The target was the protein acetyllysine N-acetyltransferase from Shewanella.

Target sequence: MSKPEIDPNHIVVFTGAGISADQLATFTDDNGLWLKYRVEEVSSAQALKAYPEKVIDFYNFRKQEVLSAHPNPAHIAIAELEKKYRVSVVTSNVDNLHERAGSTQVYHVHGSLFEARHLESDVSFSIGDRLYSLENNERPHVVLFGEQVPNLYEVKKLFKTASKVLIVGTSLTVKPVCNLPKYARGRAEKILVSKHVNKRPYGFEFIPLDAIIAVPLIVKRWLNQH

Starting minibinder sequence: MSKVSPEEAFKYPKAAGKMVEKGAPGSAQRLLIRDMFDYMSDENIRRGAAYLVRNYSDDVLDSIADSLSPENRAKFERFRAEAR

The two are predicted to dock like this:
């Protein structure tokens, strides 16, 4: 099987929760609200089965936080790359901030707070800004702890054709998506922007800065290249 | 490319020091540091050099200097010497 040809105008941007940390709490924040929940109590398949009202209430709360948030300079800079490049945004985030910033090709590998499915169904549907309704047999179309991540075949192909790969705001600790950087080509320019990383993927230059500082600078450089 | 405001440039010496101390050497690091200083006024470079002298080792400052344009390297080294 021949290798796919690298597209000199194709950029993959892979983002995690760190890109949105200026506005959206994570379980690692010192925010007292998040300290009263362990992930398996509100974000697991077991919790959904045992305590569905608690899980739905938690995800509706998170959705309300996203609705109150706005794209930050890193989201906006990534969207602006589309002025010159074909940009594929691959994200483990479940918010819609990339789309709201203007990114047109966004792949949510852990699902979306703006989609739902019925319990026991794998078919999702858009619910827009409305909240999940347990009375309508709805659950968030997001990957909960203990659930399988959907097939990554199409996302892996994006990494294989990109001439530039930018990873933003992830410590690369969550399987299987933490392995996606391995599919980036050796000839691609490869940059990781994150405050911390568990293990730096081979061939990536590590920039230990906040996304809102580093990403606009990288984007400005790439937009000005010949 | 016009210079950034003093408020925007205020963050760049801190970022440069952090990148050299905690990051990985390479072309992305060097180019980002170069771009940051290219966007700074002479006064911001002076303030930045003083901050870096107070907060980082000479090895870190040498690495920053090696990333800069020849013009900004000369300014940085002069201001670095003045800050001792």
């Amino acid at each position: 099987m021949s290798k796919p040809e690298i597209d000199p105008n194709h950029i993959v941007v892979f983002t995690g929760a760190g890109i949105s940390a200026d506005q959206l709490a994570t379980f690692t924040d010192d925010n007292g609200l998040w300290l009263k929940y362990r992930v398996e109590e509100v974000s697991s398949a077991q919790a959904l089965k045992a305590y569905p009202e608690k899980v739905i209430d938690f995800y509706n709360f998170r959705k309300q936080e996203v609705l109150s948030a706005h794209p930050n300079p890193a989201h906006i800079a990534i969207a602006e790359l589309e002025k010159k490049y074909r940009v594929s945004v691959v994200t483990s985030n479940v918010d819609n901030l990339h789309e709201r910033a203007g990114s047109t090709q966004v792949y949510h590998v852990h699902g979306s707070l703006f989609e739902a499915r019925h319990l026991e169904s794998d078919v999702s549907f858009s619910i827009g800004d409305r909240l999940y309704s347990l009375e309508n047999n709805e659950r968030p179309h997001v990957v909960l702890f203990g659930e399988q991540v959907p097939n990554l075949y199409e996302v892996k192909k994006l990494f294989k054709t990109a001439s530039k790969v930018l990873i933003v705001g992830t410590s690369l600790t969550v399987k299987p998506v933490c392995n996606l950087p391995k599919y980036a080509r050796g000839r691609a320019e490869k940059i990781l922007v994150s405050k911390h990383v568990n293990k730096r993927p081979y061939g990536f230059e590590f920039i230990p800065l906040d996304a809102i500082i580093a990403v606009p600078l990288i984007v400005k450089r790439w937009l000005n290249q010949h | 490319m016009s210079k950034v405001s003093p408020e925007e440039a205020f963050k760049y010496p801190k970022a440069a020091g952090k990148m050299v101390e905690k990051g990985a050497p390479g072309s992305a690091q060097r180019l980002l540091i170069r771009d940051m200083f290219d966007y700074m006024s002479d006064e911001n470079i002076r303030r930045g050099a003083a901050y870096l002298v107070r907060n980082y080792s000479d090895d870190v400052l040498d690495s920053i200097a090696d990333s800069l344009s020849p013009e900004n390297r000369a300014k940085f080294e002069r201001f670095r010497a003045e800050a001792r």

All structures and changes in binding were predicted by computation, and none was confirmed by measurement.

Following S2E, predicted binding to the target was enhanced. Neither serine nor glutamate made a lasting target contact from this loop at the binder's N-terminus, so the contacts did not explain the gain. This mutant became the baseline.

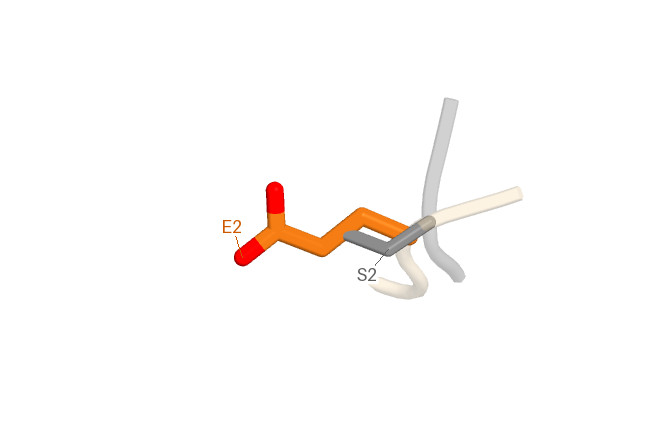
S2E, with no target residue near enough to draw; close-ups show old side chains in gray, new ones in orange and target residues in blue. Here and below, any dashes link polar atoms that lie close in one sampled model; the text follows the consensus of the predictions, so the two can differ.

In terms of predicted binding, L32E made the binder far inferior to the baseline. From the binder's second helix, leucine had nestled against the target's I207, L217 and I218. With glutamate, the binder could not be placed reliably, probably because burying a charge among these hydrophobic residues was costly.

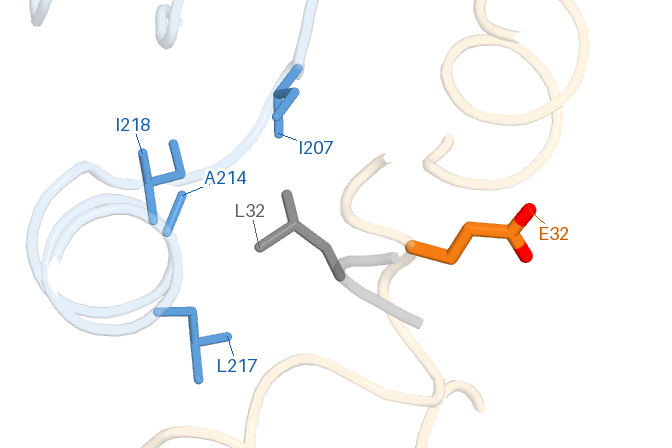
L32E beside the target's I207, A214, L217 and I218.

With L31Q included, the binder was expected to underperform the baseline. Glutamine, like leucine, lay against the target's R221. However, the binder's D35, one helical turn away, lost its salt bridge to that arginine, which may have outweighed a new hydrogen bond from the binder's Q29 to the target's F206 backbone.

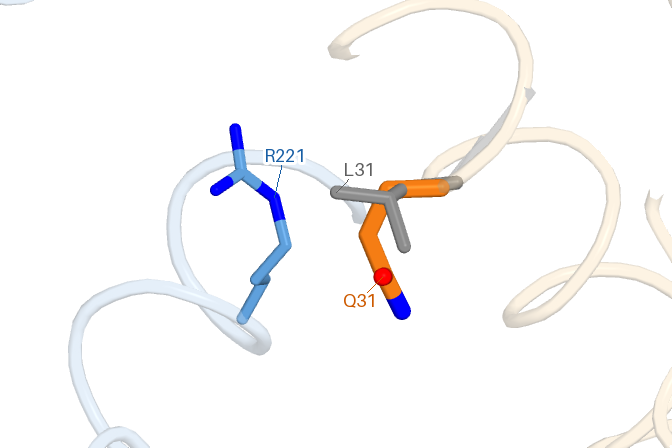
L31Q beside the target's R221.

The binder with D35A fell far short of the baseline in predicted binding. Alanine could not form the salt bridge to the target's R221 and only grazed its L217. The binder's Q29 gained hydrogen bonds to the target's E205 and F206, but these apparently could not replace the charge pair.

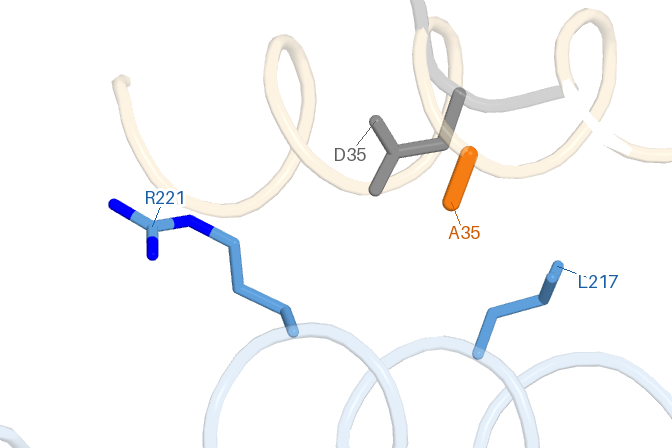
D35A with the target's L217 and R221.

Following G26K, modelled binding was greatly reduced. Glycine, in the loop before the binder's second helix, had only brushed the target's E205, and lysine found no steady partner. The neighboring S27 lost its backbone hydrogen bond to E205, and A28 left the target's I191. A side chain here may have distorted the loop.

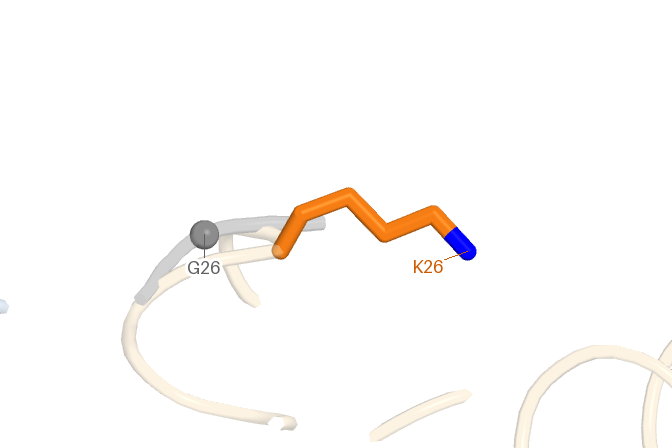
G26K, with the old binder laid onto the new pose and no target residue close enough to draw.

As for binding the target, K18S presumably left the binder inferior to the baseline. Lysine, in the binder's first helix, had lightly touched the target's P208 and L209, which the shorter serine did not reach. The binder's D35 also lost its salt bridge, so the cost may have been partly indirect.

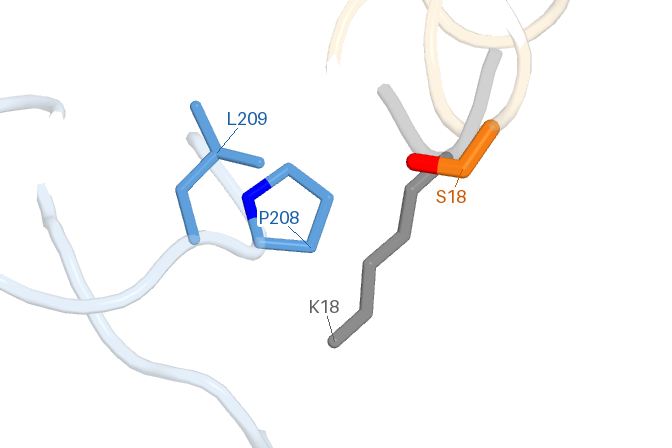
K18S near the target's P208 and L209.

As long as Y12L was included, the binder was predicted to underperform the baseline badly. Tyrosine, also in the first helix, had only skimmed the target's L217, yet leucine left the binding arrangement uncertain. So light a contact hardly explained the loss; the ring may have supported the binder's own fold.

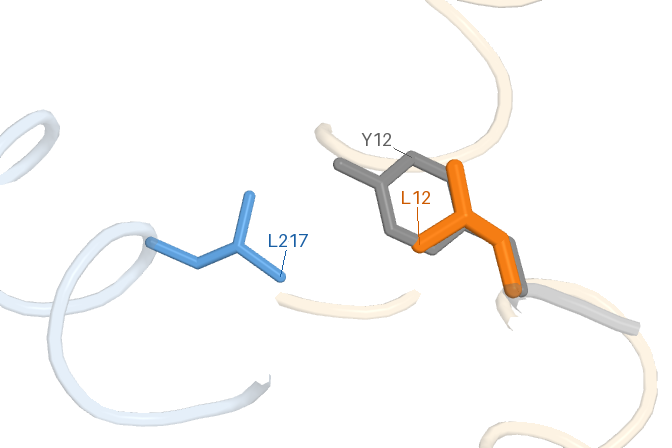
Y12L near the target's L217, with the mutant laid onto the earlier design's pose.

The binder with S27N and L31M underperformed the baseline in the prediction. At the start of the second helix, serine had hydrogen bonded to the target's E205 through both backbone and side chain, whereas asparagine scarcely met it. Methionine still rested on the target's R221, and the binder shifted position. The lost bonds were a plausible cause, but neither change was tested alone.

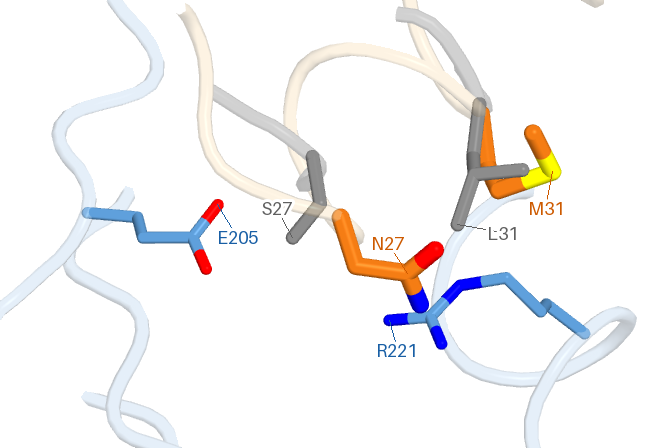
S27N and L31M with the target's E205 and R221.

Following M1Q and Q29S, computed binding was enhanced, and both were carried forward. The binder's first residue stayed clear of the target. In the second helix, Q29 had only grazed the target's E205 and I207, whereas serine hydrogen bonded to E205 through backbone and side chain. The binder's G26 added a backbone bond to E205, while S27 gave up its side-chain bond. Such groups near a helix's N-terminus suit a carboxylate, although the gain could not be assigned to Q29S alone.

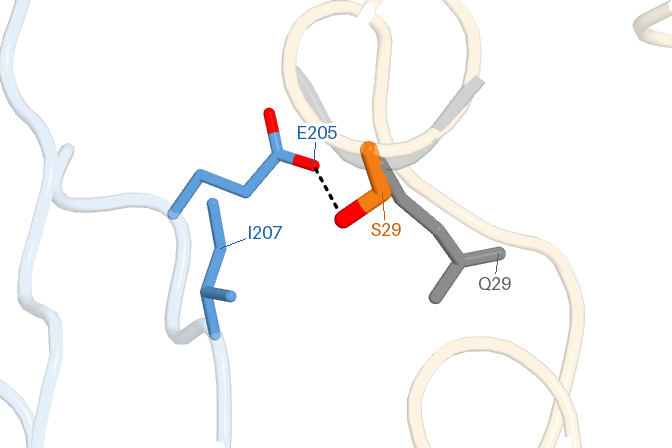
Q29S beside the target's E205 and I207.

In terms of predicted binding, G26V and L32G made the binder far inferior to the new baseline. Glycine 26 had bonded to the target's E205, and leucine 32 had covered its L217 and I218. No dependable complex emerged for the mutant. Either crowding the loop or removing the hydrophobic side chain could have been responsible.

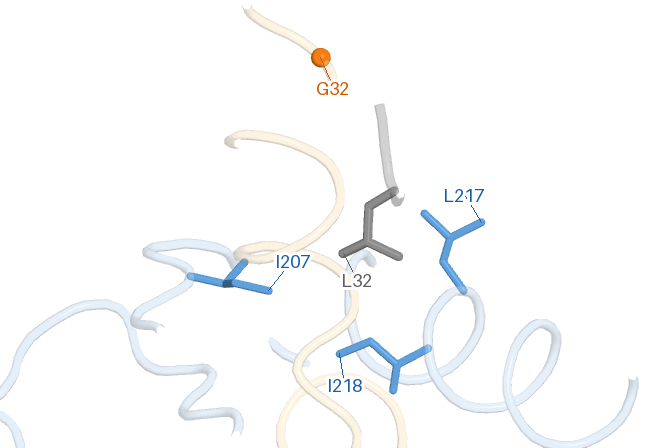
L32G with the target's I207, L217 and I218, the mutant laid onto the earlier design's pose.

With K18E, G26L and L32I included, the binder was expected to trail the baseline by a wide margin. Isoleucine kept the hydrophobic contacts, meeting the target's I207, L217 and I218. Glutamate, however, lost lysine's contact with the target's L209, and leucine 26 leaned on E205 without glycine's backbone bond. The binder's D35 salt bridge and a hydrogen bond from its Y39 to the target's K220 also vanished. No single change could be blamed.

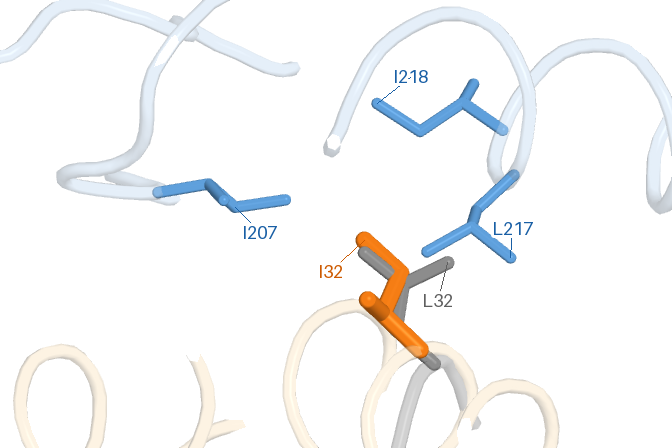
L32I against the target's I207, L217 and I218.

The binder with D35G greatly underperformed the baseline in modelled binding. Glycine made no lasting target contact and may also have loosened the helix. Like alanine, it removed the salt bridge to the target's R221, which pointed to that charge pair as the common cause.

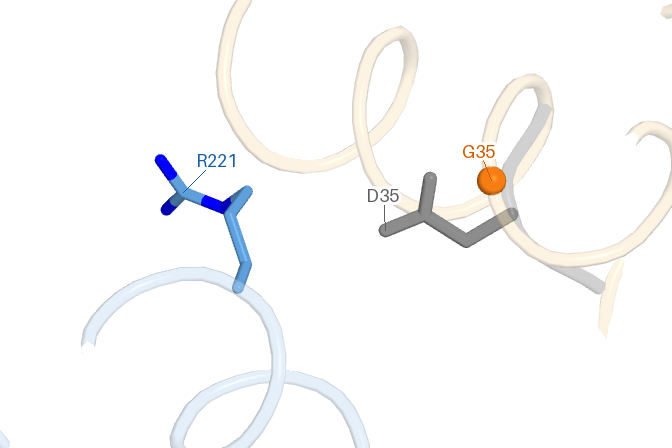
D35G beside the target's R221.

Following P25L, predicted binding was enhanced, and the mutant became the baseline. Both proline and leucine only brushed the target's E205 from the binder's loop. Nearby, the binder's K22 and A24 settled against the target's P208, although its Y39 lost the hydrogen bond to K220. Removing proline's rigid ring may have let the loop fit more closely.

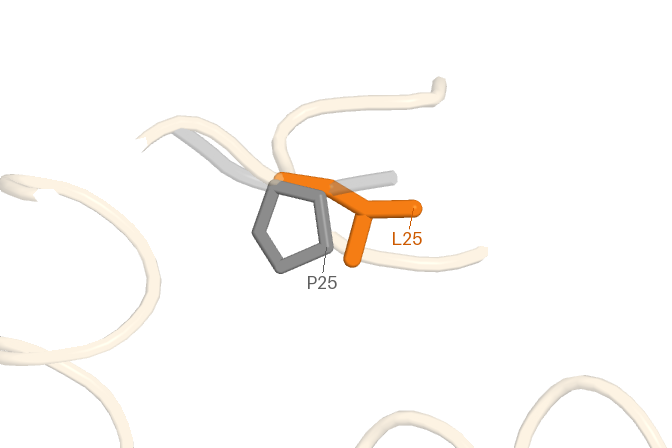
P25L, with no target residue near enough to draw.

For binding the target, L31N presumably made the binder far inferior to the baseline. Leucine had lain along the target's R221, but asparagine held no steady contact, and the binder adopted a different pose. In this sequence, the shorter polar side chain seemed unable to keep that contact.

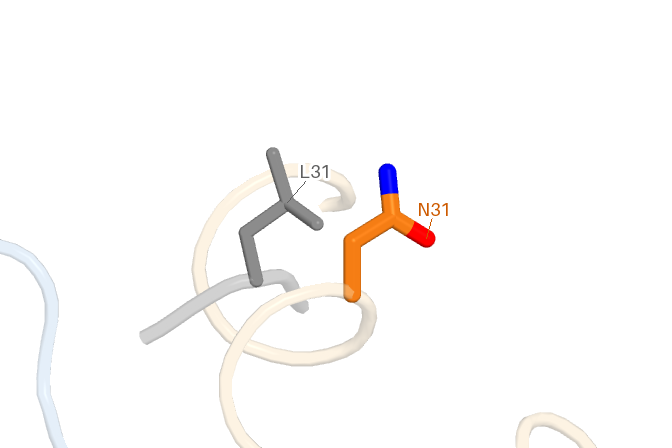
L31N, with the old binder laid onto the new pose and no target residue close enough to draw.

As long as G26D was included, the binder was predicted to fall far below the baseline. Aspartate formed a salt bridge with the target's R200 but sat close to the like-charged E205, and the bonds from the binder's residues 26 and 29 to E205 disappeared. Repulsion may have contributed, but lysine had also fared badly, suggesting that the loop needed glycine's small size or flexibility.

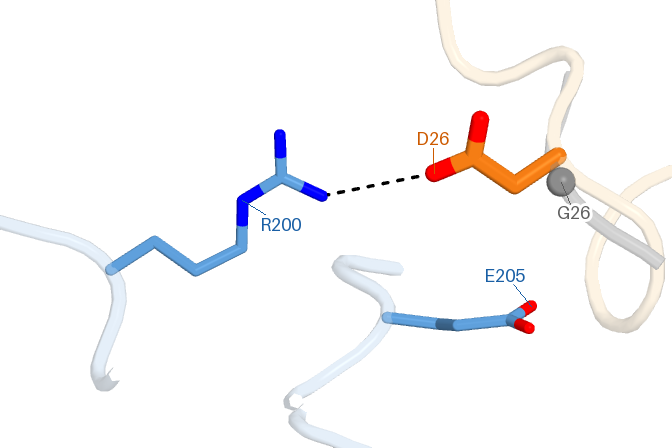
G26D with the target's R200 and E205.

The binder with M19L, L31N and N44D outbound the baseline in the prediction, and all three changes were kept. In the first helix, methionine had touched the target's I207 and L209, while leucine met P208 and L209. Asparagine 31 now both lay against the target's R221 and hydrogen bonded to it. Position 44, in the third helix, stayed off the target. Since L31N alone had done so poorly, its effect apparently depended on one or both accompanying changes.

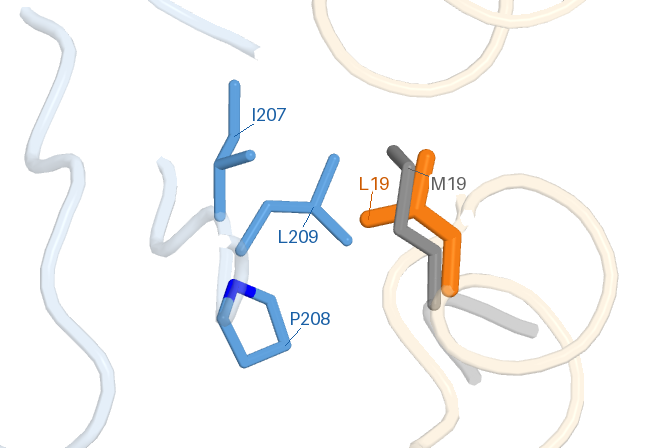
M19L with the target's I207, P208 and L209.

That mutant was the best design overall, carrying M1Q, S2E, M19L, P25L, Q29S, L31N and N44D. Its interface was modelled with confidence, and its predicted binding was far better than the starting design's.

Final sequence: QEKVSPEEAFKYPKAAGKLVEKGALGSASRNLIRDMFDYMSDEDIRRGAAYLVRNYSDDVLDSIADSLSPENRAKFERFRAEAR

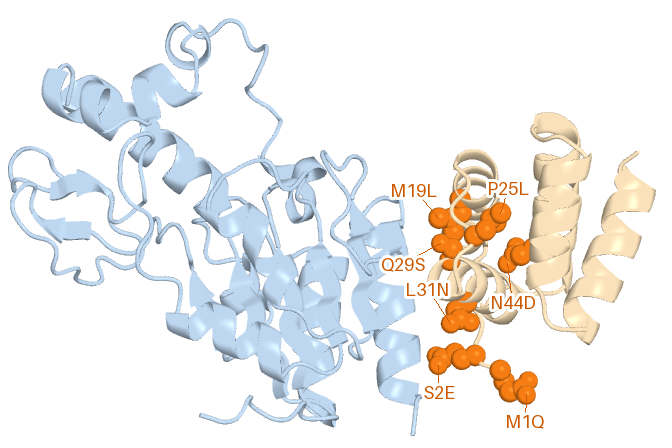
The whole final complex, with the target pale blue, the binder pale orange and side chains that differ from the start as orange spheres.

The predictions favored a binder that covered the target's hydrophobic surface and satisfied the charged residues beside it. The binder's L32 covered the target's I207 and L217, and its Y12, M36 and Y39 also met L217. The binder's A15, K18, L19, K22 and A24 offered nonpolar atoms to the target's P208 and L209. The target's E205 was best served by backbone hydrogen bonds from binder positions 26 to 29, with glycine at 26 and serine at 27 and 29. Its R221 favored aspartate at binder position 35, supported by leucine at 31 or, only alongside M19L and N44D, asparagine.

The predictions argued against a charge at binder position 32, against losing the acid at 35, and against shortening Y12 or K18. Every mutant with a side chain at position 26 was also expected to bind far worse, even the one that gained a salt bridge there.